Fitting a small helical binder to a sulfur carrier protein

A binder at this site has to cover greasy side chains, which shed water readily, while accommodating charges and backbone groups that need a partner once their water is gone. The target is the molybdopterin synthase sulfur carrier subunit from Trichuris, or possibly one domain of it. Structures and binding effects here are model predictions, so experiments could tell a different story.

The target sequence: MDVDASTEQSQIFVKLLFFASARELAHCSSVRLPISIQAAHRKLTGGELKAFIVERFPRLTSIAESCLLAVALNYVDTDDSVELYDGVEVALIPPISGG

The starting binder, 94 residues long: DDVKRAVKDLLKAFRKFKKSDPNAEEIDEFIDRFSGKLRYLKSYIEKLEDDDKNPVYFDFLDIFDYLFKLKANSPEWIDFRIKFLEELLAALDQ

In silico complex, binder last:
Amino acid sequence: MDVDASTEQSQIFVKLLFFASARELAHCSSVRLPISIQAAHRKLTGGELKAFIVERFPRLTSIAESCLLAVALNYVDTDDSVELYDGVEVALIPPISGG
Amino acid sequence: DDVKRAVKDLLKAFRKFKKSDPNAEEIDEFIDRFSGKLRYLKSYIEKLEDDDKNPVYFDFLDIFDYLFKLKANSPEWIDFRIKFLEELLAALDQ
């Protein structure tokens, strides 16, 4: 469901980047993901942000725990607080596949 | 293989640099010195014949510009790159 600027909720858009197997599972290399301003102000942890992404992209469930998360080119661990703002880049980077 | 050796050398350099607990000037010097090596590695991989490309290289090329394009602005870039290089090396060892 698309949400535009005319909705009752204020929202930001993060630029979500998918690499490697995450790109294959998401069927896109990038997307503008709407996040409510309230959620952005809660200062989500990395784990909560991953969970939010998986909620929108359930096909990522199989790899999500093993993916590295980067916000504004900073590594984000599960317990780290993240700062989200309009236009911020969020990258989901799965481990490099090996045999 | 030349790629695997280059990855090992880079990983050794990043680990040594992390252990030195660098200040901002040292970070800038490291970035300048080793960004060239990373660009050479990328160019080498891009020029390989398709039959010579390990499938893992496509993941590396897909991620490369993201990892190193804005690296100077992130204080945690050393740890992120170490982890990425470790995973790349492990995949190449498989």
């Amino acid at each position: 469901m698309d949400v535009d600027a005319s909705t009752e909720q204020s929202q930001i858009f993060v630029k979500l980047l998918f690499f490697a197997s995450a790109r294959e599972l998401a069927h896109c290399s990038s997307v503008r993901l709407p996040i409510s301003i309230q959620a952005a102000h809660r200062k989500l942890t990395g784990g909560e942000l991953k969970a939010f992404i998986v909620e929108r992209f359930p096909r990522l469930t199989s790899i999500a725990e093993s993916c590295l998360l980067a916000v504004a080119l900073n590594y984000v661990d599960t317990d780290d607080s993240v700062e989200l703002y309009d236009g911020v880049e969020v990258a989901l980077i799965p481990p490099i596949s090996g045999g | 293989d030349d790629v695997k050796r280059a990855v090992k050398d880079l990983l050794k350099a990043f680990r040594k640099f992390k252990k030195s607990d660098p200040n901002a000037e040292e970070i800038d010097e490291f970035i300048d010195r080793f960004s060239g090596k990373l660009r050479y590695l990328k160019s080498y991989i891009e020029k390989l014949e398709d039959d010579d490309k390990n499938p893992v290289y496509f993941d590396f090329l897909d991620i490369f510009d993201y990892l190193f394009k804005l690296k100077a602005n992130s204080p945690e870039w050393i740890d992120f790159r170490i982890k990425f290089l470790e995973e790349l090396l492990a995949a190449l060892d498989q």

The site combines hydrophobic strand residues, including Phe19, Leu68 and Ile93, with a charged Arg23, a loop bearing Leu73 and Tyr75, and a tail running through Pro95, Ile96 and Gly98. The binder meets it with its third and fourth helices and the loop between them. Each step mutates the best binder so far, the current lead, and is judged against it.

In the computational model, do L70A and K83Y tighten or loosen the complex? Neither; it is about the same. The binder's Leu70 rests against the target's Leu73, which the shorter alanine only grazes. On helix 4, Tyr83 covers the target's Leu68 as lysine does, so the ring finds no new partner. Both mutations are dropped.

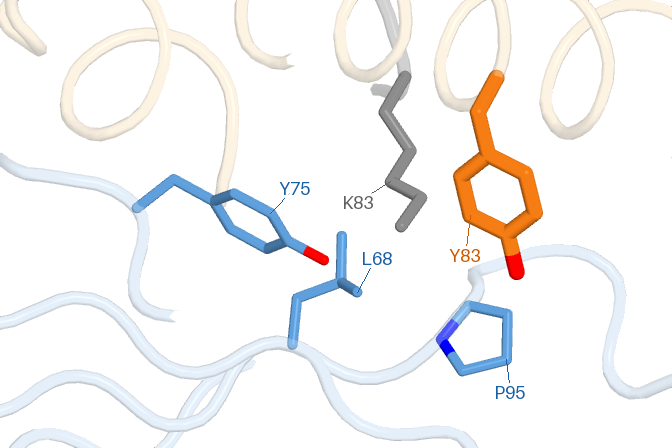
K83Y near the target's Leu68, Tyr75 and Pro95, with the old side chain in gray, the new one in orange and target residues in blue. The close-ups each come from a single predicted structure, whose polar contacts are dashed; a bond that most other predictions lack is treated as absent in the text.

Is predicted binding better after K83R and Q94E, or not? Not better; essentially unchanged. Arg83 stays on the target's Leu68 and adds a hydrogen bond to the backbone of its Ser66, while the binder's terminal residue, now Glu94, slips mostly off the target's Gly98. The changes may cancel, or both may matter little. The starting binder remains the current lead.

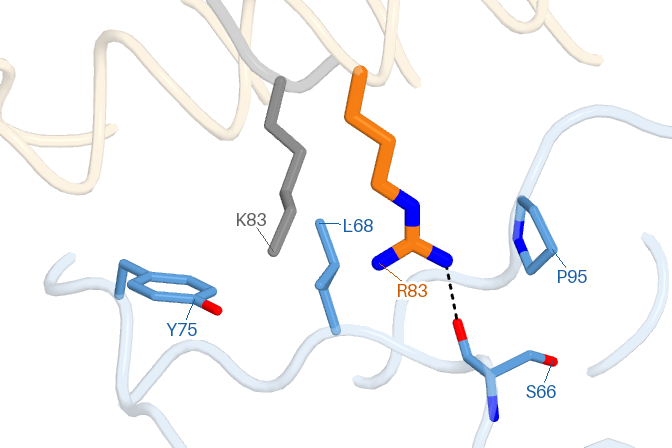
K83R beside the target's Ser66, Leu68, Tyr75 and Pro95.

Do D28E and L70I weaken predicted binding? No, it looks unaffected. Binder position 28, on helix 2, has no lasting contact with the target either way. In the binder's loop, Ile70 lies against the target's Tyr75 instead of Leu73, apparently an even trade of hydrophobic partners. Neither mutation is kept.

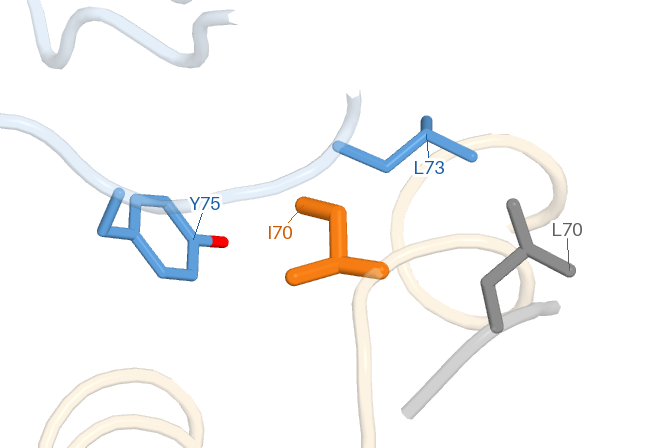
L70I with the target's Leu73 and Tyr75, the old binder superimposed on the new pose.

What's the likely effect of Y66L and P75M? Likely a loss in binding, and the model cannot place the variant with confidence. The binder's Tyr66, on helix 3, spreads across the target's Leu17, Phe19, Ala70, Leu73, Ala91 and Ile93, a patch that leucine is probably too small to fill. The binder's Pro75 has no stable target contact, though replacing it could disturb helix 4. The current lead stays.

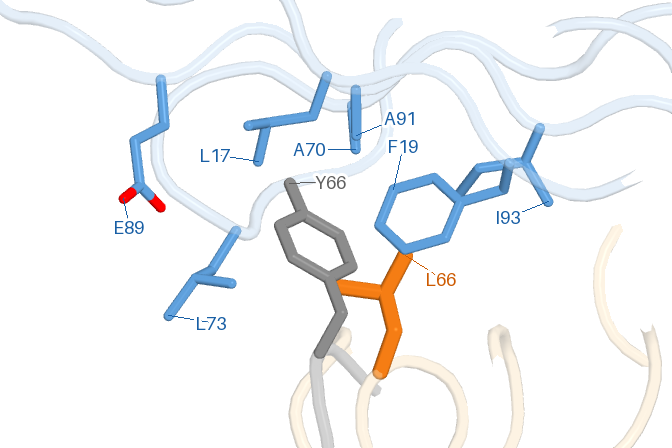
Y66L among the target's Leu17, Phe19, Ala70, Leu73, Ala91 and Ile93.

What do F60W and Y66M do to computed binding? They impair it severely, leaving no reliable pose, and are discarded. Methionine is hydrophobic, but its flexible chain offers the target's patch nothing like tyrosine's flat face. The binder's Phe60 only brushes the target's Ile96, and a bulkier tryptophan on helix 3 could bring trouble of its own.

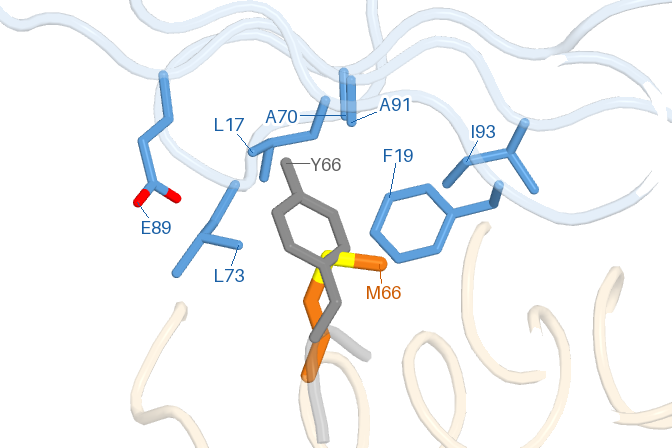
Y66M, superimposed on the earlier design's pose, near the target's Phe19, Leu73 and Ile93.

Do A72N and W77I tighten or loosen the modelled complex? They tighten it. Neither original residue holds a steady contact with the target. Now the binder's loop residue Asn72 lies against the target's Tyr75 and hydrogen bonds to its backbone, while Ile77 on helix 4 meets the target's Leu68 and Tyr75. A polar partner for the backbone and a greasy one for the ring plausibly both help. This variant becomes the current lead.

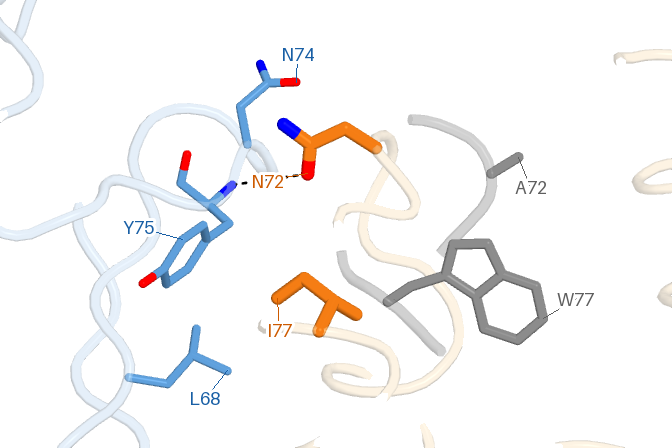
A72N and W77I by the target's Leu68, Asn74 and Tyr75, with the old binder overlaid on the new pose.

Is binding expected to be better after D9I and A91K, or not? Not. It's worse, so both are dropped. The binder's Ala91, on helix 4, sits against the target's Gly98. Lysine loses that contact, and the binder's Glu87 loses its hydrogen bond to the same glycine's backbone, suggesting that a long, charged side chain unsettles the tail. Binder position 9, on helix 1, stays off the interface.

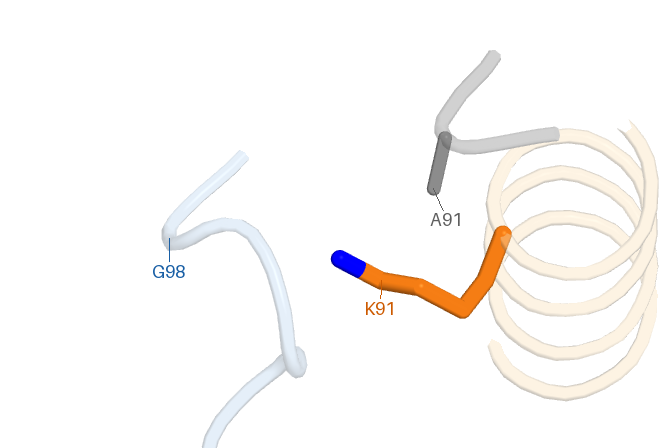
A91K next to the target's Gly98.

Do K71M and S74Q weaken binding in the model? Yes, they do. In the binder's loop, Met71 keeps lysine's packing and backbone hydrogen bond with the target's Leu73, and Gln74 reaches the target's Tyr75 more fully than serine does. The contacts don't explain the loss, and the current lead stands.

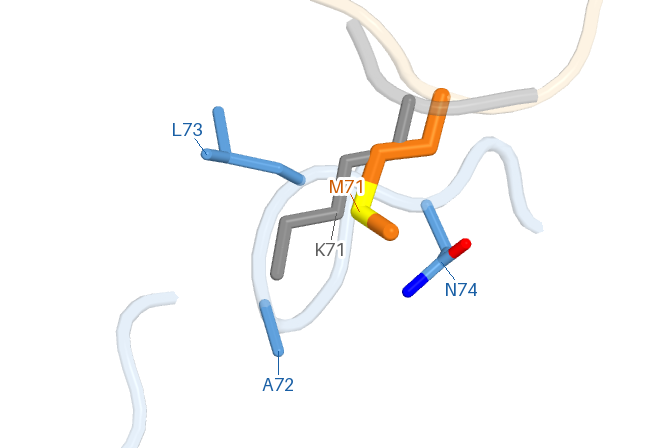
K71M alongside the target's Ala72, Leu73 and Asn74.

What's the likely effect of D62E and I77L? Likely a gain in binding, and both are carried forward. On helix 3, the longer Glu62 does everything aspartate does: it touches the target's Phe19, hydrogen bonds to the Ala20 backbone and forms a salt bridge with Arg23. The binder's Leu77 keeps the target's Tyr75 but leaves Leu68.

The benefit may come from a better overall fit. The binder's Tyr66 gains a hydrogen bond to the target's Glu89, its Leu70 reaches the target's Ala70, and its Lys71 pairs backbone to backbone with the target's Tyr75. Neither mutation can be credited alone.

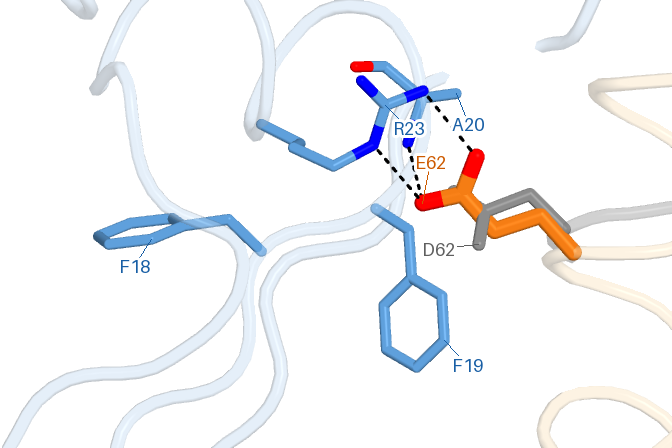
D62E with the target's Phe18, Phe19, Ala20 and Arg23.

What do Y66F and L77M do to predicted binding? They impair it sharply and are rejected. The binder's Phe66 covers much the same patch, but loses the target's Leu17 and, lacking a hydroxyl, the bond to Glu89. The binder's Met77 touches the target's Leu68 and Tyr75, yet the backbone bond from binder Lys71 to that tyrosine disappears. The lost hydrogen bonds may matter more than the added packing.

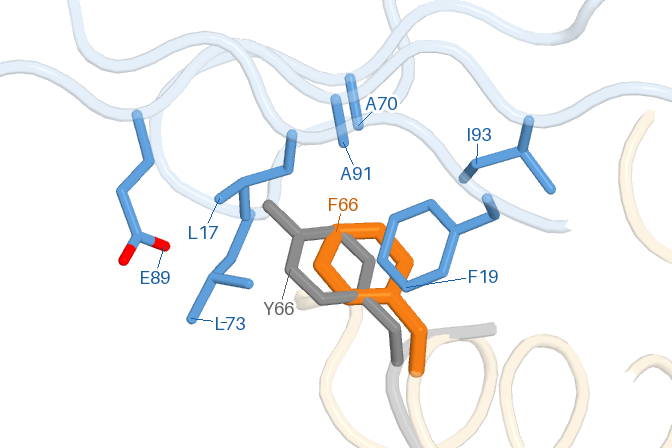
Y66F amid the target's Leu17, Phe19, Leu73, Glu89 and Ile93.

In the model, do D59P and L77R tighten or loosen the complex? They loosen it greatly. The binder's Asp59 lies against the target's Ala20 and Ile96, whereas proline keeps only a glancing touch on Ile96 and, with no backbone NH, may distort helix 3. The binder's charged Arg77 abandons the target's Tyr75, as do its neighbors Ser74 and Glu76. With two regions disturbed, either mutation could be responsible, and neither is kept.

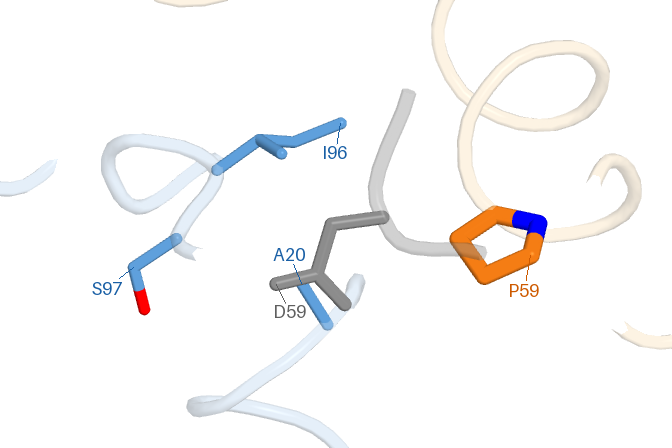
D59P near the target's Ala20, Ile96 and Ser97.

Is computed binding better after Y66W and E76D, or not? Not. It's far worse, and the current lead holds. The binder's Trp66 covers the same hydrophobic residues as tyrosine, but presses against the target's Glu89 without hydrogen bonding to it. On helix 4, the shorter Asp76 loses glutamate's contact with the target's Tyr75 while staying near the like charge of the target's Asp77. Both mutations seem to keep an acid close by while giving up a useful interaction.

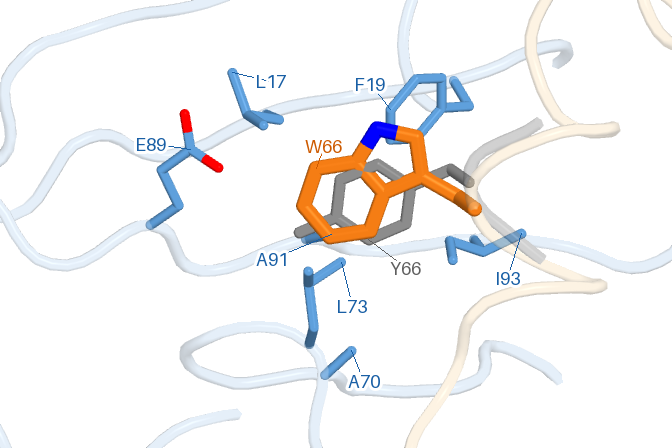
Y66W against the target's Leu17, Phe19, Leu73, Glu89 and Ile93.

Do E62R and K69F weaken predicted binding? Yes, badly, so they are set aside. The binder's Arg62 still touches the target's Phe19 but forfeits both the Arg23 salt bridge and the Ala20 backbone bond. Putting a positive charge where an acid meets arginine is the likeliest cause. Farther along helix 3, Phe69 gives up lysine's faint contact with the target's Leu73.

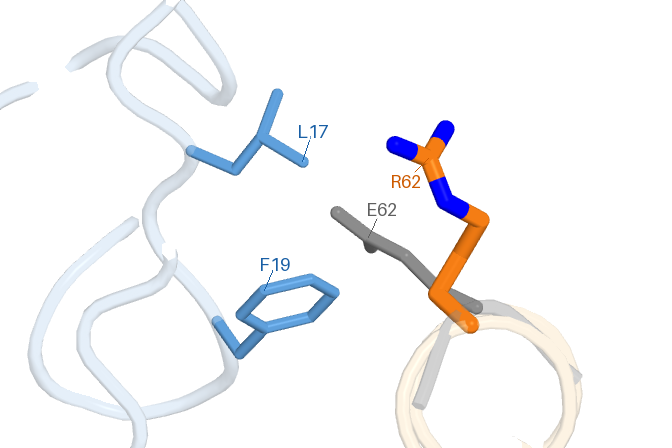
E62R by the target's Leu17 and Phe19, with the old binder superimposed on the new pose.

What's the likely effect of I27L and A90I? Likely a gain in binding, making this variant the current lead. On helix 4, Ile90 reaches the target's Gly98, which alanine does not, and the binder's Phe60 now meets it too. Glycine has no side chain, so hydrophobic groups can lie directly against its backbone. Binder position 27, on helix 2, makes no steady target contact, though it could contribute through the fold.

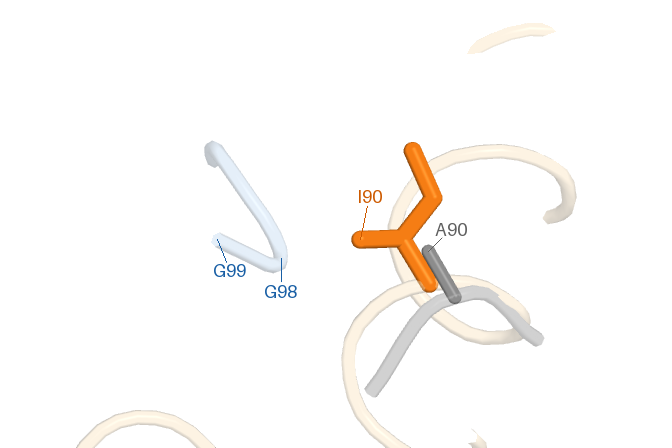
A90I beside the target's Gly98 and Gly99.

What do K71D and F80M do to modelled binding? They impair it heavily and are not kept. The binder's Asp71 loses the backbone hydrogen bonds to the target's Leu73 and Tyr75, a hint that side chains can influence how a loop's backbone sits. On helix 4, Phe80 spans the target's Leu68, Ile93, Pro94 and Pro95, while the slimmer methionine holds only Leu68 and Pro95. Either loss could be costly.

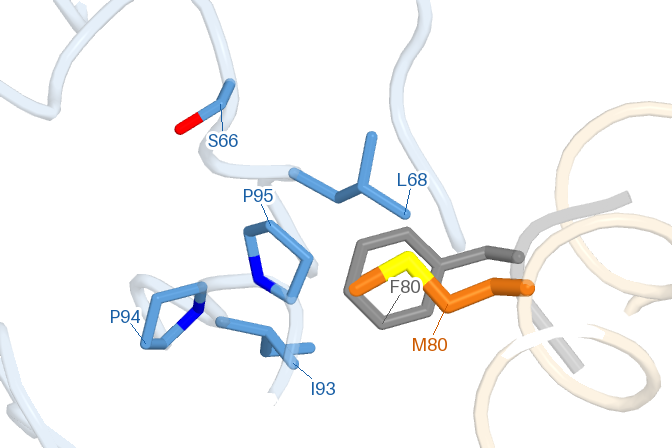
F80M among the target's Leu68, Ile93, Pro94 and Pro95.

Do K83N and E87N tighten or loosen the computed complex? Neither; it barely changes, so the current lead stays. The binder's Lys83 has no steady partner by now, and asparagine just skims the target's Pro95. Its Asn87 preserves glutamate's packing on the target's Ile96 and Ser97 and the bond to the Gly98 backbone, suggesting that this helix 4 position can manage without a charge.

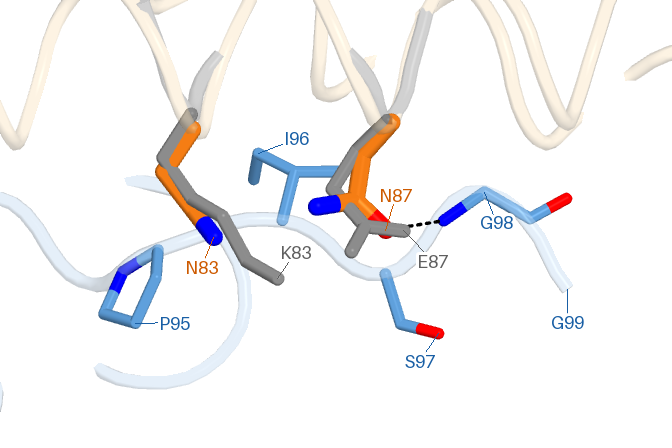
E87N and K83N along the target's Pro95, Ile96, Ser97, Gly98 and Gly99.

The best design overall carries I27L, D62E, A72N, W77L and A90I. It is predicted to bind far better than the starting binder, with a confidently modelled interface.

Its sequence: DDVKRAVKDLLKAFRKFKKSDPNAEELDEFIDRFSGKLRYLKSYIEKLEDDDKNPVYFDFLEIFDYLFKLKNNSPELIDFRIKFLEELLIALDQ

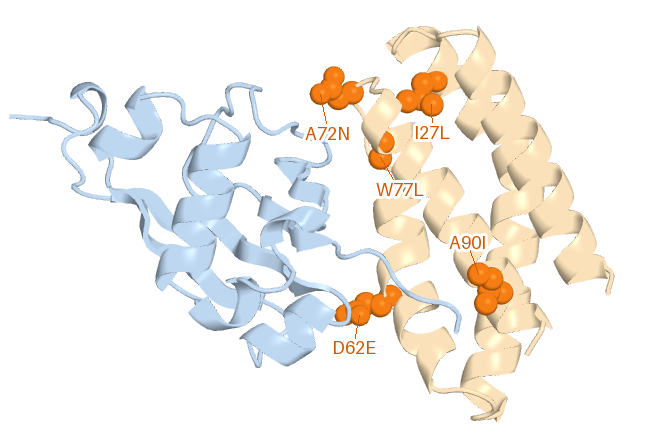
The whole final complex, with the target in pale blue, the binder in pale orange and side chains that differ from the start as orange spheres.

So what does this target want? The predictions favor tyrosine at binder position 66, over the target's Phe19, Leu73, Ala91 and Ile93. Every variant replacing it fares worse, though each carries a second mutation. Its size and shape may count as much as its hydroxyl, since the bond to the target's Glu89 is absent from the final model. The binder's Ile63 and Phe80 extend this hydrophobic cover, and its acids Asp59 and Glu62 pair with the target's Arg23.

Around the target's Leu73 and Tyr75, the predictions favor a binder loop that hydrogen bonds to backbone through Lys71 and Asn72, backed by a branched hydrophobic residue such as leucine at 77. Along the target's tail, they favor a hydrogen-bonding side chain at binder position 87, isoleucine at 90 and a small alanine at 91. Binder position 83 appears tolerant.

With the caution that mutations come in pairs, the predictions argue against positive charge at binder positions 62, 77 and 91, proline at 59, aspartate at 71, and trading away the aromatic ring at 80 or the tyrosine at 66.